# Reshaping a minibinder against a DUF2218 protein

The target is a DUF2218 domain-containing protein from unclassified Porticoccaceae, possibly just one domain of it: MQIATSCFETLKAISYLKKFCRHFAHKLPTKFDHTGGYVDFPFGDCWLRIKGNVITIRLEAETSDSLAKMEGVVGSHMERFAFRDEVKLSWVRQ

The starting design is a 63-residue minibinder: SREEEEAEEAVRALREYLRARKERRGARASPEVAERIVALFRRYRRALSERDLREFYEYIASP

The two are predicted to dock like this:
């Protein structure tokens, strides 16, 4: 099991989580509310959690290559939705 | 064999899904269809070619 995490602080955490999860709900099994979300990717699993003004994203995949794909897809989408805050995600591999 | 036939059918279904989604990028998949497709992908991923995997990734990664 390969794991990566990223987090960032924003006053718009709930808005960004909703935009992110609504987007992927068009394509993939997705569940979310105002505290967190889950997206079931073919390549792995993506969990989002809000605590205060911090969004934490946890990615899990069977291989390092799949995890890199997950980091790319999740990162680019969140950075696009959070463009106004100039968010750039960095991933910490576990 | 029956397993081979099932895998071939799953791969065709996955390819048809990708084609339909790419042709209608704004169209949303129903939750039932999305769940089925991810399940088929996970079960039959070894039967998918490198091209299939790349195209699936590109669809998922699209804006």
């Amino acid at each position: 099991m390969q794991i990566a995490t990223s987090c960032f602080e924003t006053l718009k955490a709930i808005s960004y989580l909703k935009k992110f999860c609504r987007h992927f709900a068009h394509k993939l099994p997705t569940k979310f509310d105002h505290t967190g979300g889950y997206v079931d990717f073919p390549f792995g699993d993506c969990w989002l959690r809000i605590k205060g003004n911090v969004i934490t994203i946890r990615l899990e995949a069977e291989t390092s290559d799949s995890l890199a794909k997950m980091e790319g897809v999740v990162g680019s989408h969140m950075e696009r939705f959070a463009f106004r805050d100039e968010v750039k995600l960095s991933w910490v591999r576990q | 064999s029956r397993e081979e036939e099932e895998a071939e059918e799953a791969v065709r279904a996955l390819r048809e899904y990708l084609r339909a989604r790419k042709e209608r990028r704004g169209a949303r998949a129903s939750p039932e269809v999305a769940e089925r497709i991810v399940a088929l992908f996970r079960r039959y991923r070894r039967a998918l070619s490198e091209r299939d995997l790349r195209e699936f990734y590109e669809y998922i990664a699209s804006p």

The site spans a helical stretch of the target around H26 and K27, loops carrying L28, P29, P42 and F43, strands bearing F41 and the acids D40 and D45, and a helical surface around V73. At the start, the binder's second helix meets the prolines and acids, its third lies against mostly nonpolar side chains, and the loop after its first rests on target H26.

Every structure and binding effect here comes from computation, and none has been measured. Each step makes one or more swaps in the incumbent, the best design so far.

## Step 1: R42K

Q: What does R42K do in the binder's second helix?

A: It is predicted to bind far better and becomes the incumbent. Lysine keeps arginine's salt bridges to target D40 and D45, and trades hydrogen bonds with the backbone of target F41 and G44 for packing against target P42. The slimmer cation may fit this acidic patch more comfortably.

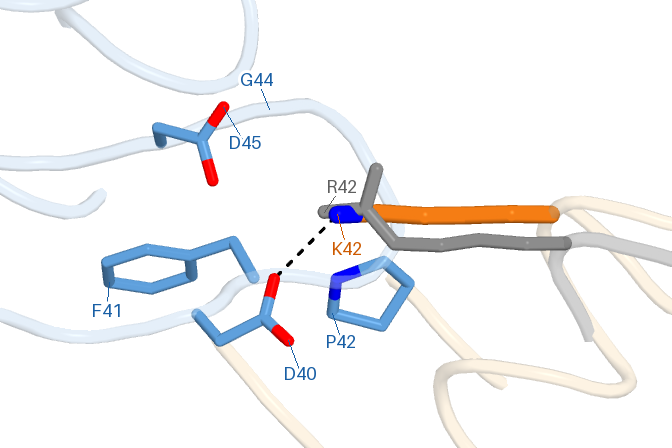
R42K, with the old side chain gray, the new one orange, and target D40, F41, P42, G44 and D45 blue. Each close-up shows one of several predicted models, with close polar atoms joined by dashes; some don't hold up in repeat predictions, and the text doesn't count them.

## Step 2: P63I

Q: How does P63I fare at the binder's C-terminus?

A: The prediction is about level, so the incumbent stays. Proline only grazes the target, whereas isoleucine lies against target F24 and K27 and hydrogen-bonds through its backbone to target H23 and H77. Binder Y17 and Y59 lose their bonds to target K27, perhaps offsetting the gains.

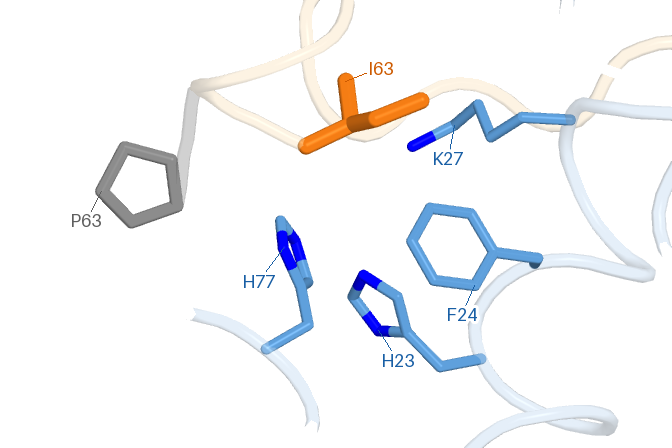
P63I by target H23, F24, K27 and H77, with the old binder overlaid on the new pose.

## Step 3: I60G

Q: What about I60G in the third helix?

A: It underperforms badly in silico. Isoleucine nestles against target L28, F41 and P42, while the glycine variant cannot be placed reliably. Glycine probably leaves this hydrophobic patch uncovered and may loosen the helix.

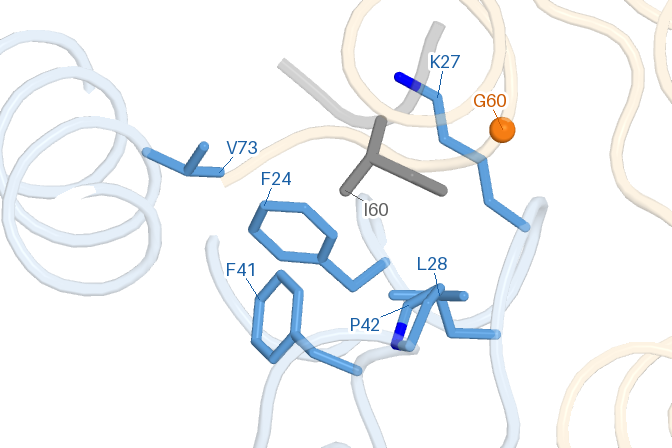
I60G overlaid on the earlier pose, near target L28, F41, P42 and V73.

## Step 4: R21Y+E35D+F41Y

Q: What comes of R21Y+E35D+F41Y, across the first two helices?

A: The trio comes out far behind in the prediction. Binder position 21 stays peripheral, the shorter D35 slips from target P29, and Y41 keeps target P42 but loses F43. Hydrogen bonds from binder Y17 and A29 also disappear. No single swap can be blamed.

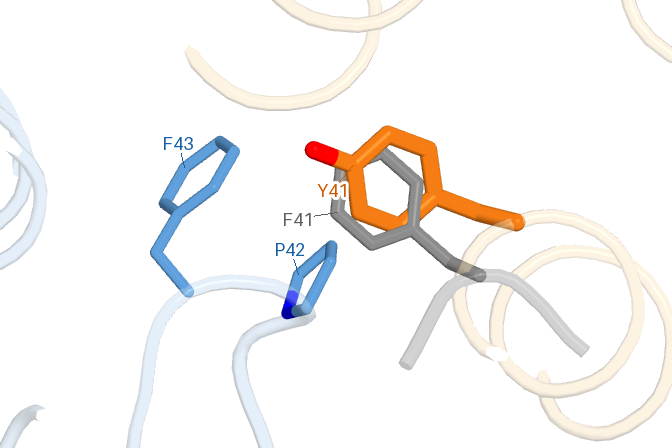
F41Y beside target P42 and F43.

## Step 5: G26D

Q: Does G26D, in the loop after the first helix, matter?

A: Predicted binding hardly moves, and the swap is dropped. Glycine brushes target H26 and aspartate finds no lasting partner, though binder R28 gains a hydrogen bond to that histidine.

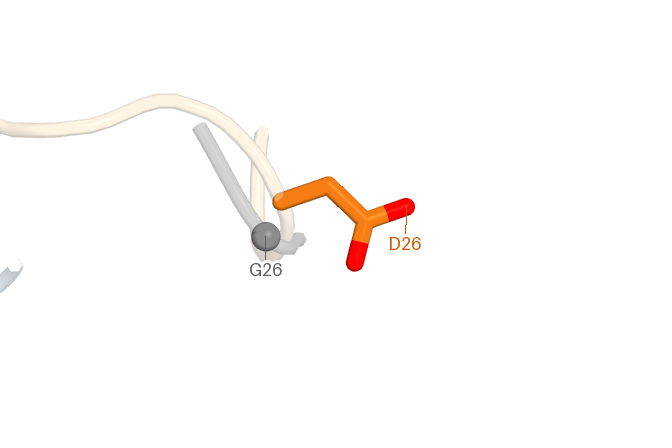
G26D, with no target residue near enough to draw.

## Step 6: A27M+A34P+Y59F

Q: How does A27M+A34P+Y59F compare?

A: It is expected to be a much weaker binder. Binder M27 sits clear of the target, F59 keeps tyrosine's contacts with target K27, and P34 loses alanine's packing against target L28 and P29. Binder R28 and A29 release target H26 as V33 gains contacts nearby. Proline may distort the second helix, but its effect is not isolated.

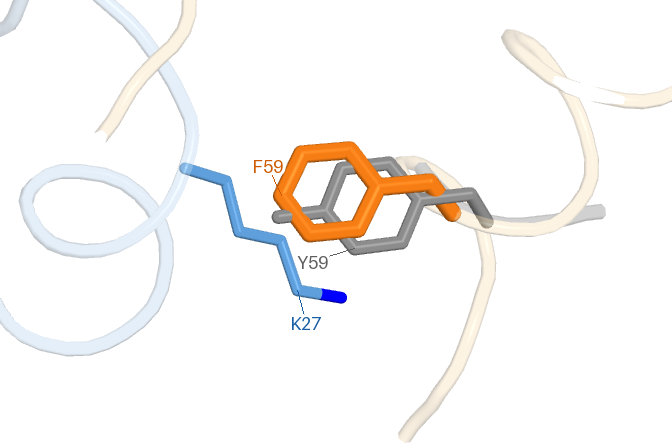
Y59F next to target K27.

## Step 7: F41W+R45V+P63L

Q: Where does F41W+R45V+P63L land?

A: Far behind in the prediction, with no dependable bound arrangement. In the incumbent, binder F41 rests on target P42 and F43, while R45 and P63 only skim the surface. The bulky tryptophan is a plausible culprit, though the effects are entangled.

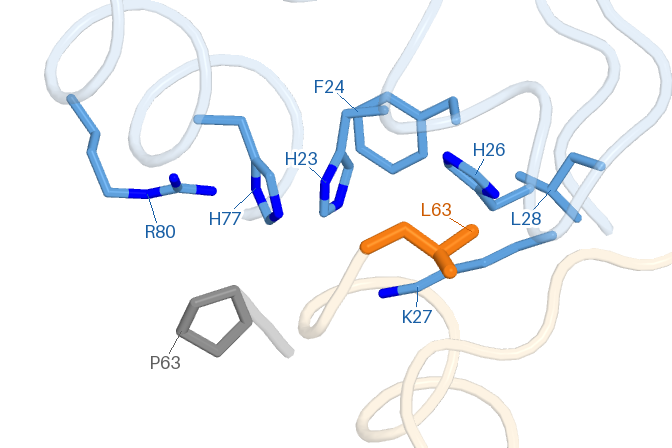
P63L overlaid on the earlier pose, near target H23, F24, K27 and H77.

## Step 8: E16A+A20E+P63I

Q: What happens with E16A+A20E+P63I?

A: It outperforms the incumbent in silico, and all three swaps carry forward. Binder I63 again covers target F24 and K27, its backbone bonding to target H23. Binder V38, R45 and I60 pick up target D40, S66 and V73, respectively, while Y17 and Y59 lose their bonds to target K27.

P63I alone is neutral, so the first-helix swaps probably contribute. Neither position holds a steady target contact, which leaves their role unexplained.

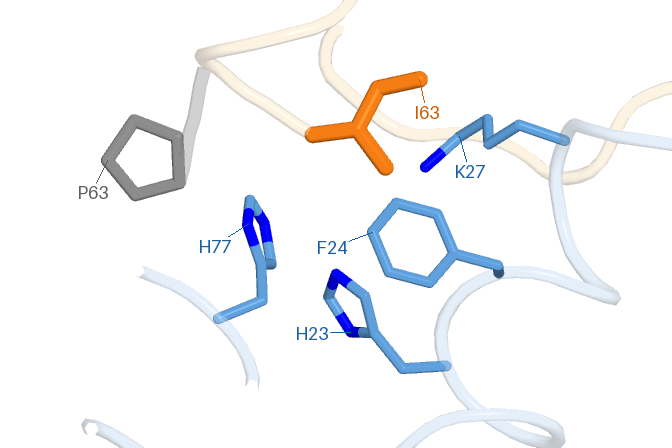
P63I by target H23, F24, K27 and H77, with the old binder superimposed on the new pose.

## Step 9: Y17A+R28S+V38R

Q: What is the effect of Y17A+R28S+V38R?

A: The variant is predicted to bind far worse and finds no convincing placement. Binder Y17 is marginal by now, but R28 holds target H26, and V38 sits against target P29, D40 and P42. Serine may be too short for the former job, or arginine too large for the latter.

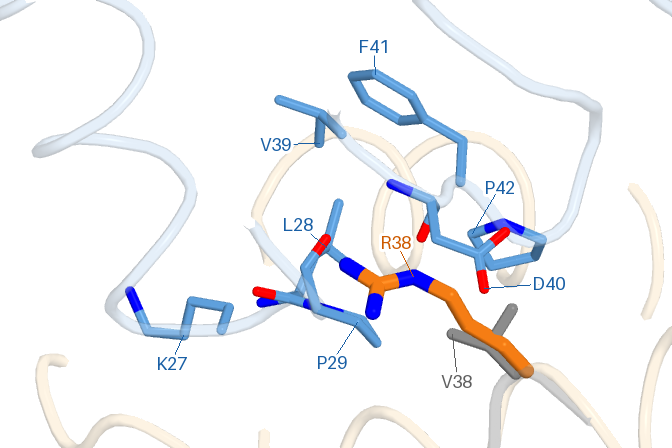
V38R overlaid on the earlier pose, near target P29, D40 and P42.

## Step 10: F56M

Q: And F56M, in the third helix?

A: It roughly ties in silico and is not kept. Phenylalanine makes glancing contact with target F43, while flexible methionine settles against both P42 and F43. Extra contact need not mean better predicted binding.

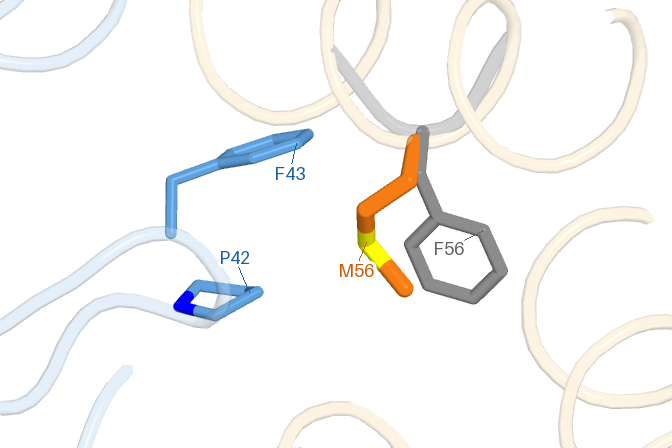
F56M beside target P42 and F43.

## Step 11: I60V

Q: What does removing a carbon with I60V do?

A: The result is expected to be a stronger binder and becomes the incumbent. Valine retains the packing against target F41, P42 and V73. Binder I63 now reaches target L28, while binder E35 leaves target P29. Given the glycine result, this spot seems to need a hydrophobic side chain, with a compact one seating best.

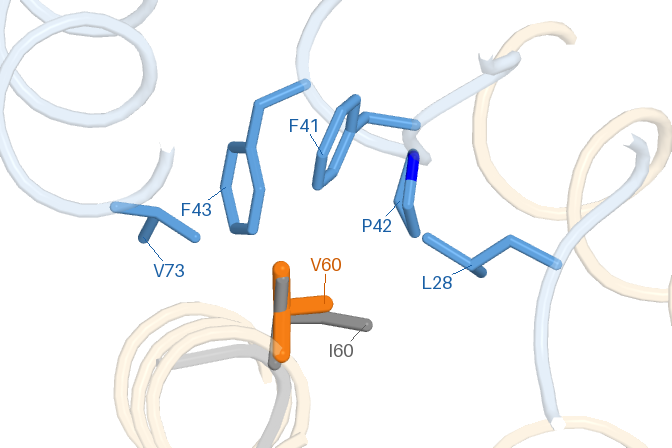
I60V among target L28, F41, P42, F43 and V73.

## Step 12: A34K+F56M+Y57W

Q: How does A34K+F56M+Y57W turn out?

A: It underperforms heavily in silico, without a trustworthy pose. Beforehand, binder A34 lies at the edge of target K27, L28 and P29, F56 meets target F43, and Y57 spans target F43, K69 and V73. Since F56M alone is neutral in the previous incumbent, added bulk at 34 or 57 is the likelier cause.

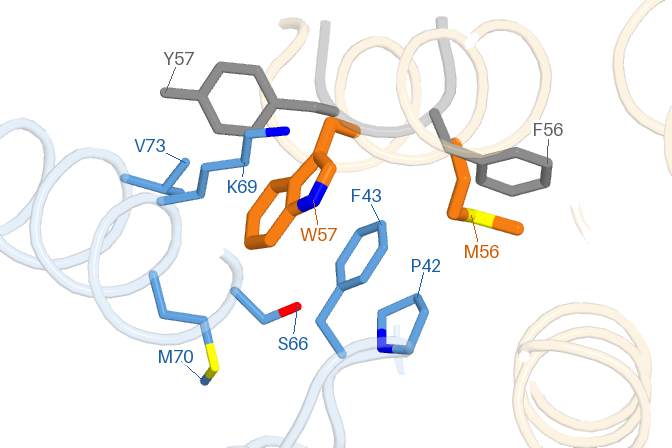
Y57W and F56M near target P42, F43, K69 and V73.

## Step 13: K42L

Q: What follows from K42L in the second helix?

A: Predicted binding is far worse, and the binder's placement becomes uncertain. Leucine can form neither lysine's salt bridges to target D40 and D45 nor its hydrogen bond to the backbone of target F41. The acids appear to need a positive partner.

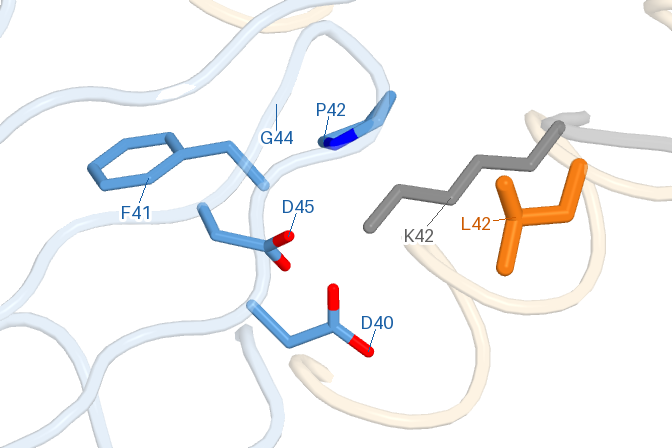
K42L overlaid on the earlier pose, near target D40, F41, P42 and D45.

## Step 14: K42R

Q: What about K42R, which restores the starting residue?

A: It comes out far behind in the prediction, mirroring step 1. Arginine bridges the same acids and adds contact with target G44, but lysine's packing on target P42 is gone, and binder V38 loses target D40. Charge alone seems insufficient without lysine's shape.

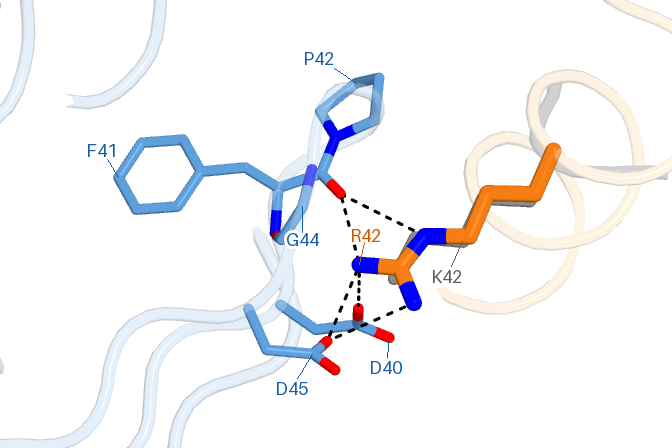
K42R with target D40, F41, P42, G44 and D45.

## Step 15: I63A

Q: How does the C-terminus respond to I63A?

A: The prediction is essentially unchanged, so isoleucine stays. Alanine gives up the backbone bond to target H23 and the packing on target F24, K27 and L28. Meanwhile binder R21 bonds to the backbone of target H26, and binder A34 settles onto target L28 and P29, which may compensate.

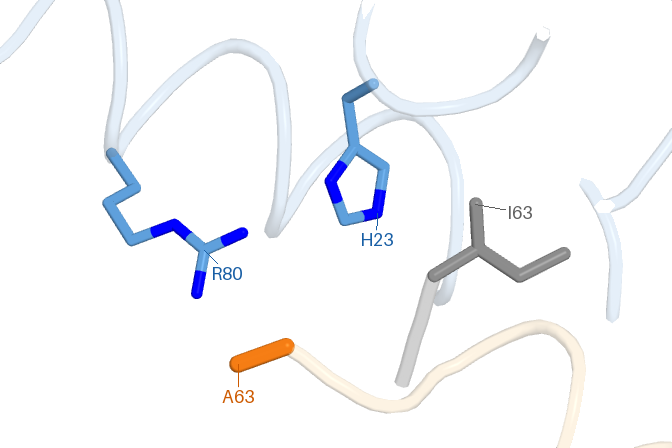
I63A near target H23 and R80, with the old binder overlaid on the new pose.

## Step 16: R28Y

Q: What does R28Y do in the binder's loop?

A: It is expected to make a much weaker binder. Tyrosine still leans on target H26 but lacks arginine's hydrogen bond to it. That polar link, or arginine's charge and flexibility, may matter more than packing alone.

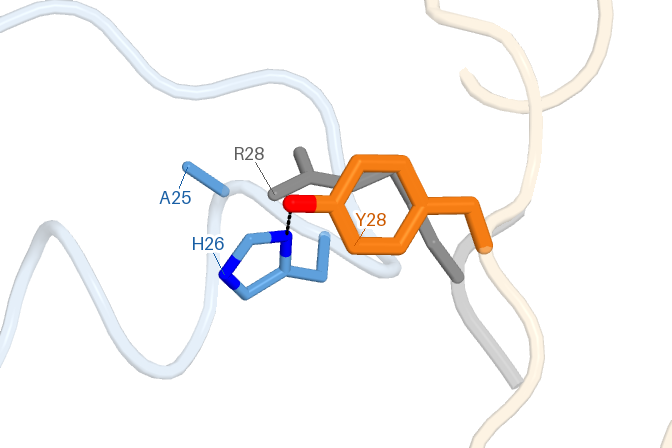
R28Y beside target A25 and H26.

## Step 17: F41W

Q: How does the binder's F41W fare by itself?

A: It underperforms by a wide margin in silico. Tryptophan touches target P42 and F43 as phenylalanine does, yet binder K42 and R45 lose hydrogen bonds to target F41 and S66, and binder V60 leaves target V73. The larger ring may shift its neighbours, which could also account for step 7.

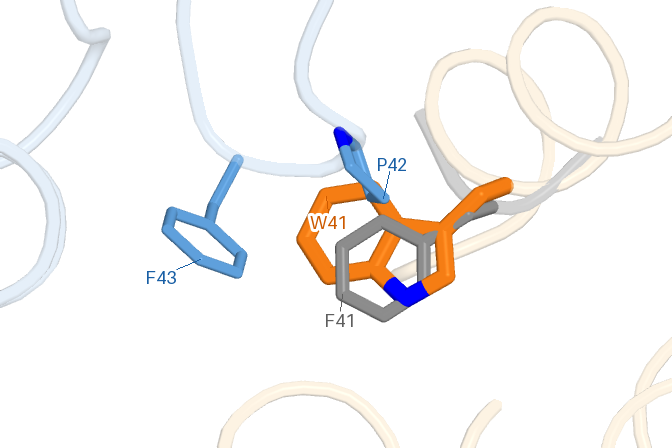
F41W against target P42 and F43.

## Step 18: G26W

Q: What comes of G26W in the loop?

A: It draws about even in the prediction and is left out. Glycine just skims target K27, and tryptophan makes no persistent contact, although the backbone of binder R25 gains a bond to that lysine. As with aspartate, the side chain seems to lie outside the interface.

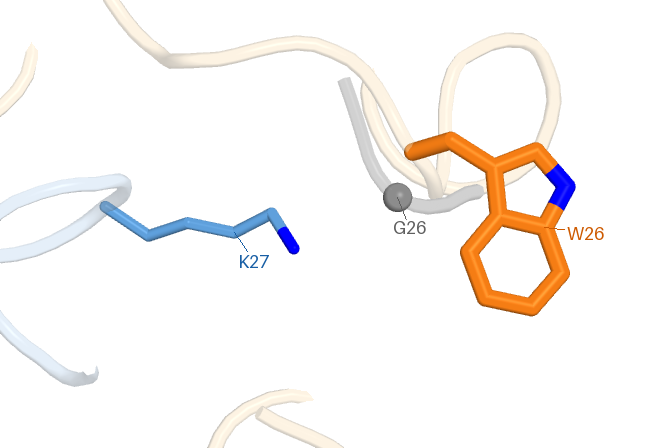
G26W near target K27.

## The design with E16A+A20E+R42K+I60V+P63I

The overall best is the incumbent from step 11, predicted to bind far better than the start and modelled with a confident interface: SREEEEAEEAVRALRAYLRERKERRGARASPEVAERIVALFKRYRRALSERDLREFYEYVASI

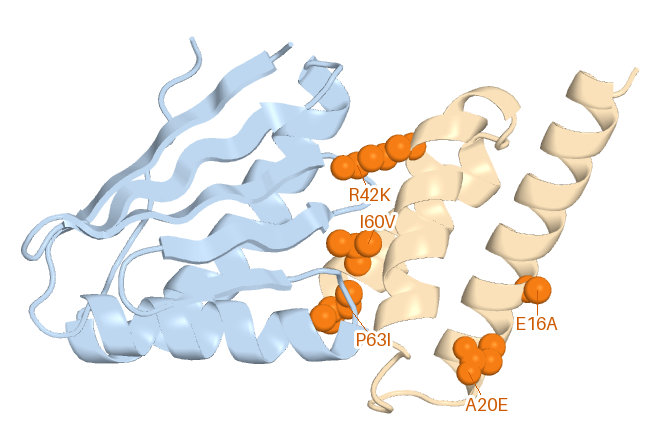
The whole final complex, with the target pale blue, the binder pale orange and side chains that differ from the start as orange spheres.

## What this target wants

The predictions favor lysine at binder position 42, pairing with target D40 and D45 while resting on target P42. Both arginine and leucine fall far short.

Around it, they favor hydrophobic side chains of the appropriate size: phenylalanine rather than tryptophan at binder 41, against target P42 and F43, and valine at binder 60, against target F41, P42 and V73. Binder V38 and Y57 extend this surface, though they are only ever swapped alongside other residues. In the loop, binder R28 and the backbone of A29 hold target H26 through hydrogen bonds.

Other binder positions are more forgiving. Position 26 accepts aspartate or tryptophan, 56 accepts methionine, and 63 does about as well with alanine as with isoleucine. The predictions argue against glycine at 60, tyrosine at 28 and extra bulk at 41 and, more tentatively, against proline or lysine at 34, arginine at 38 and tryptophan at 57.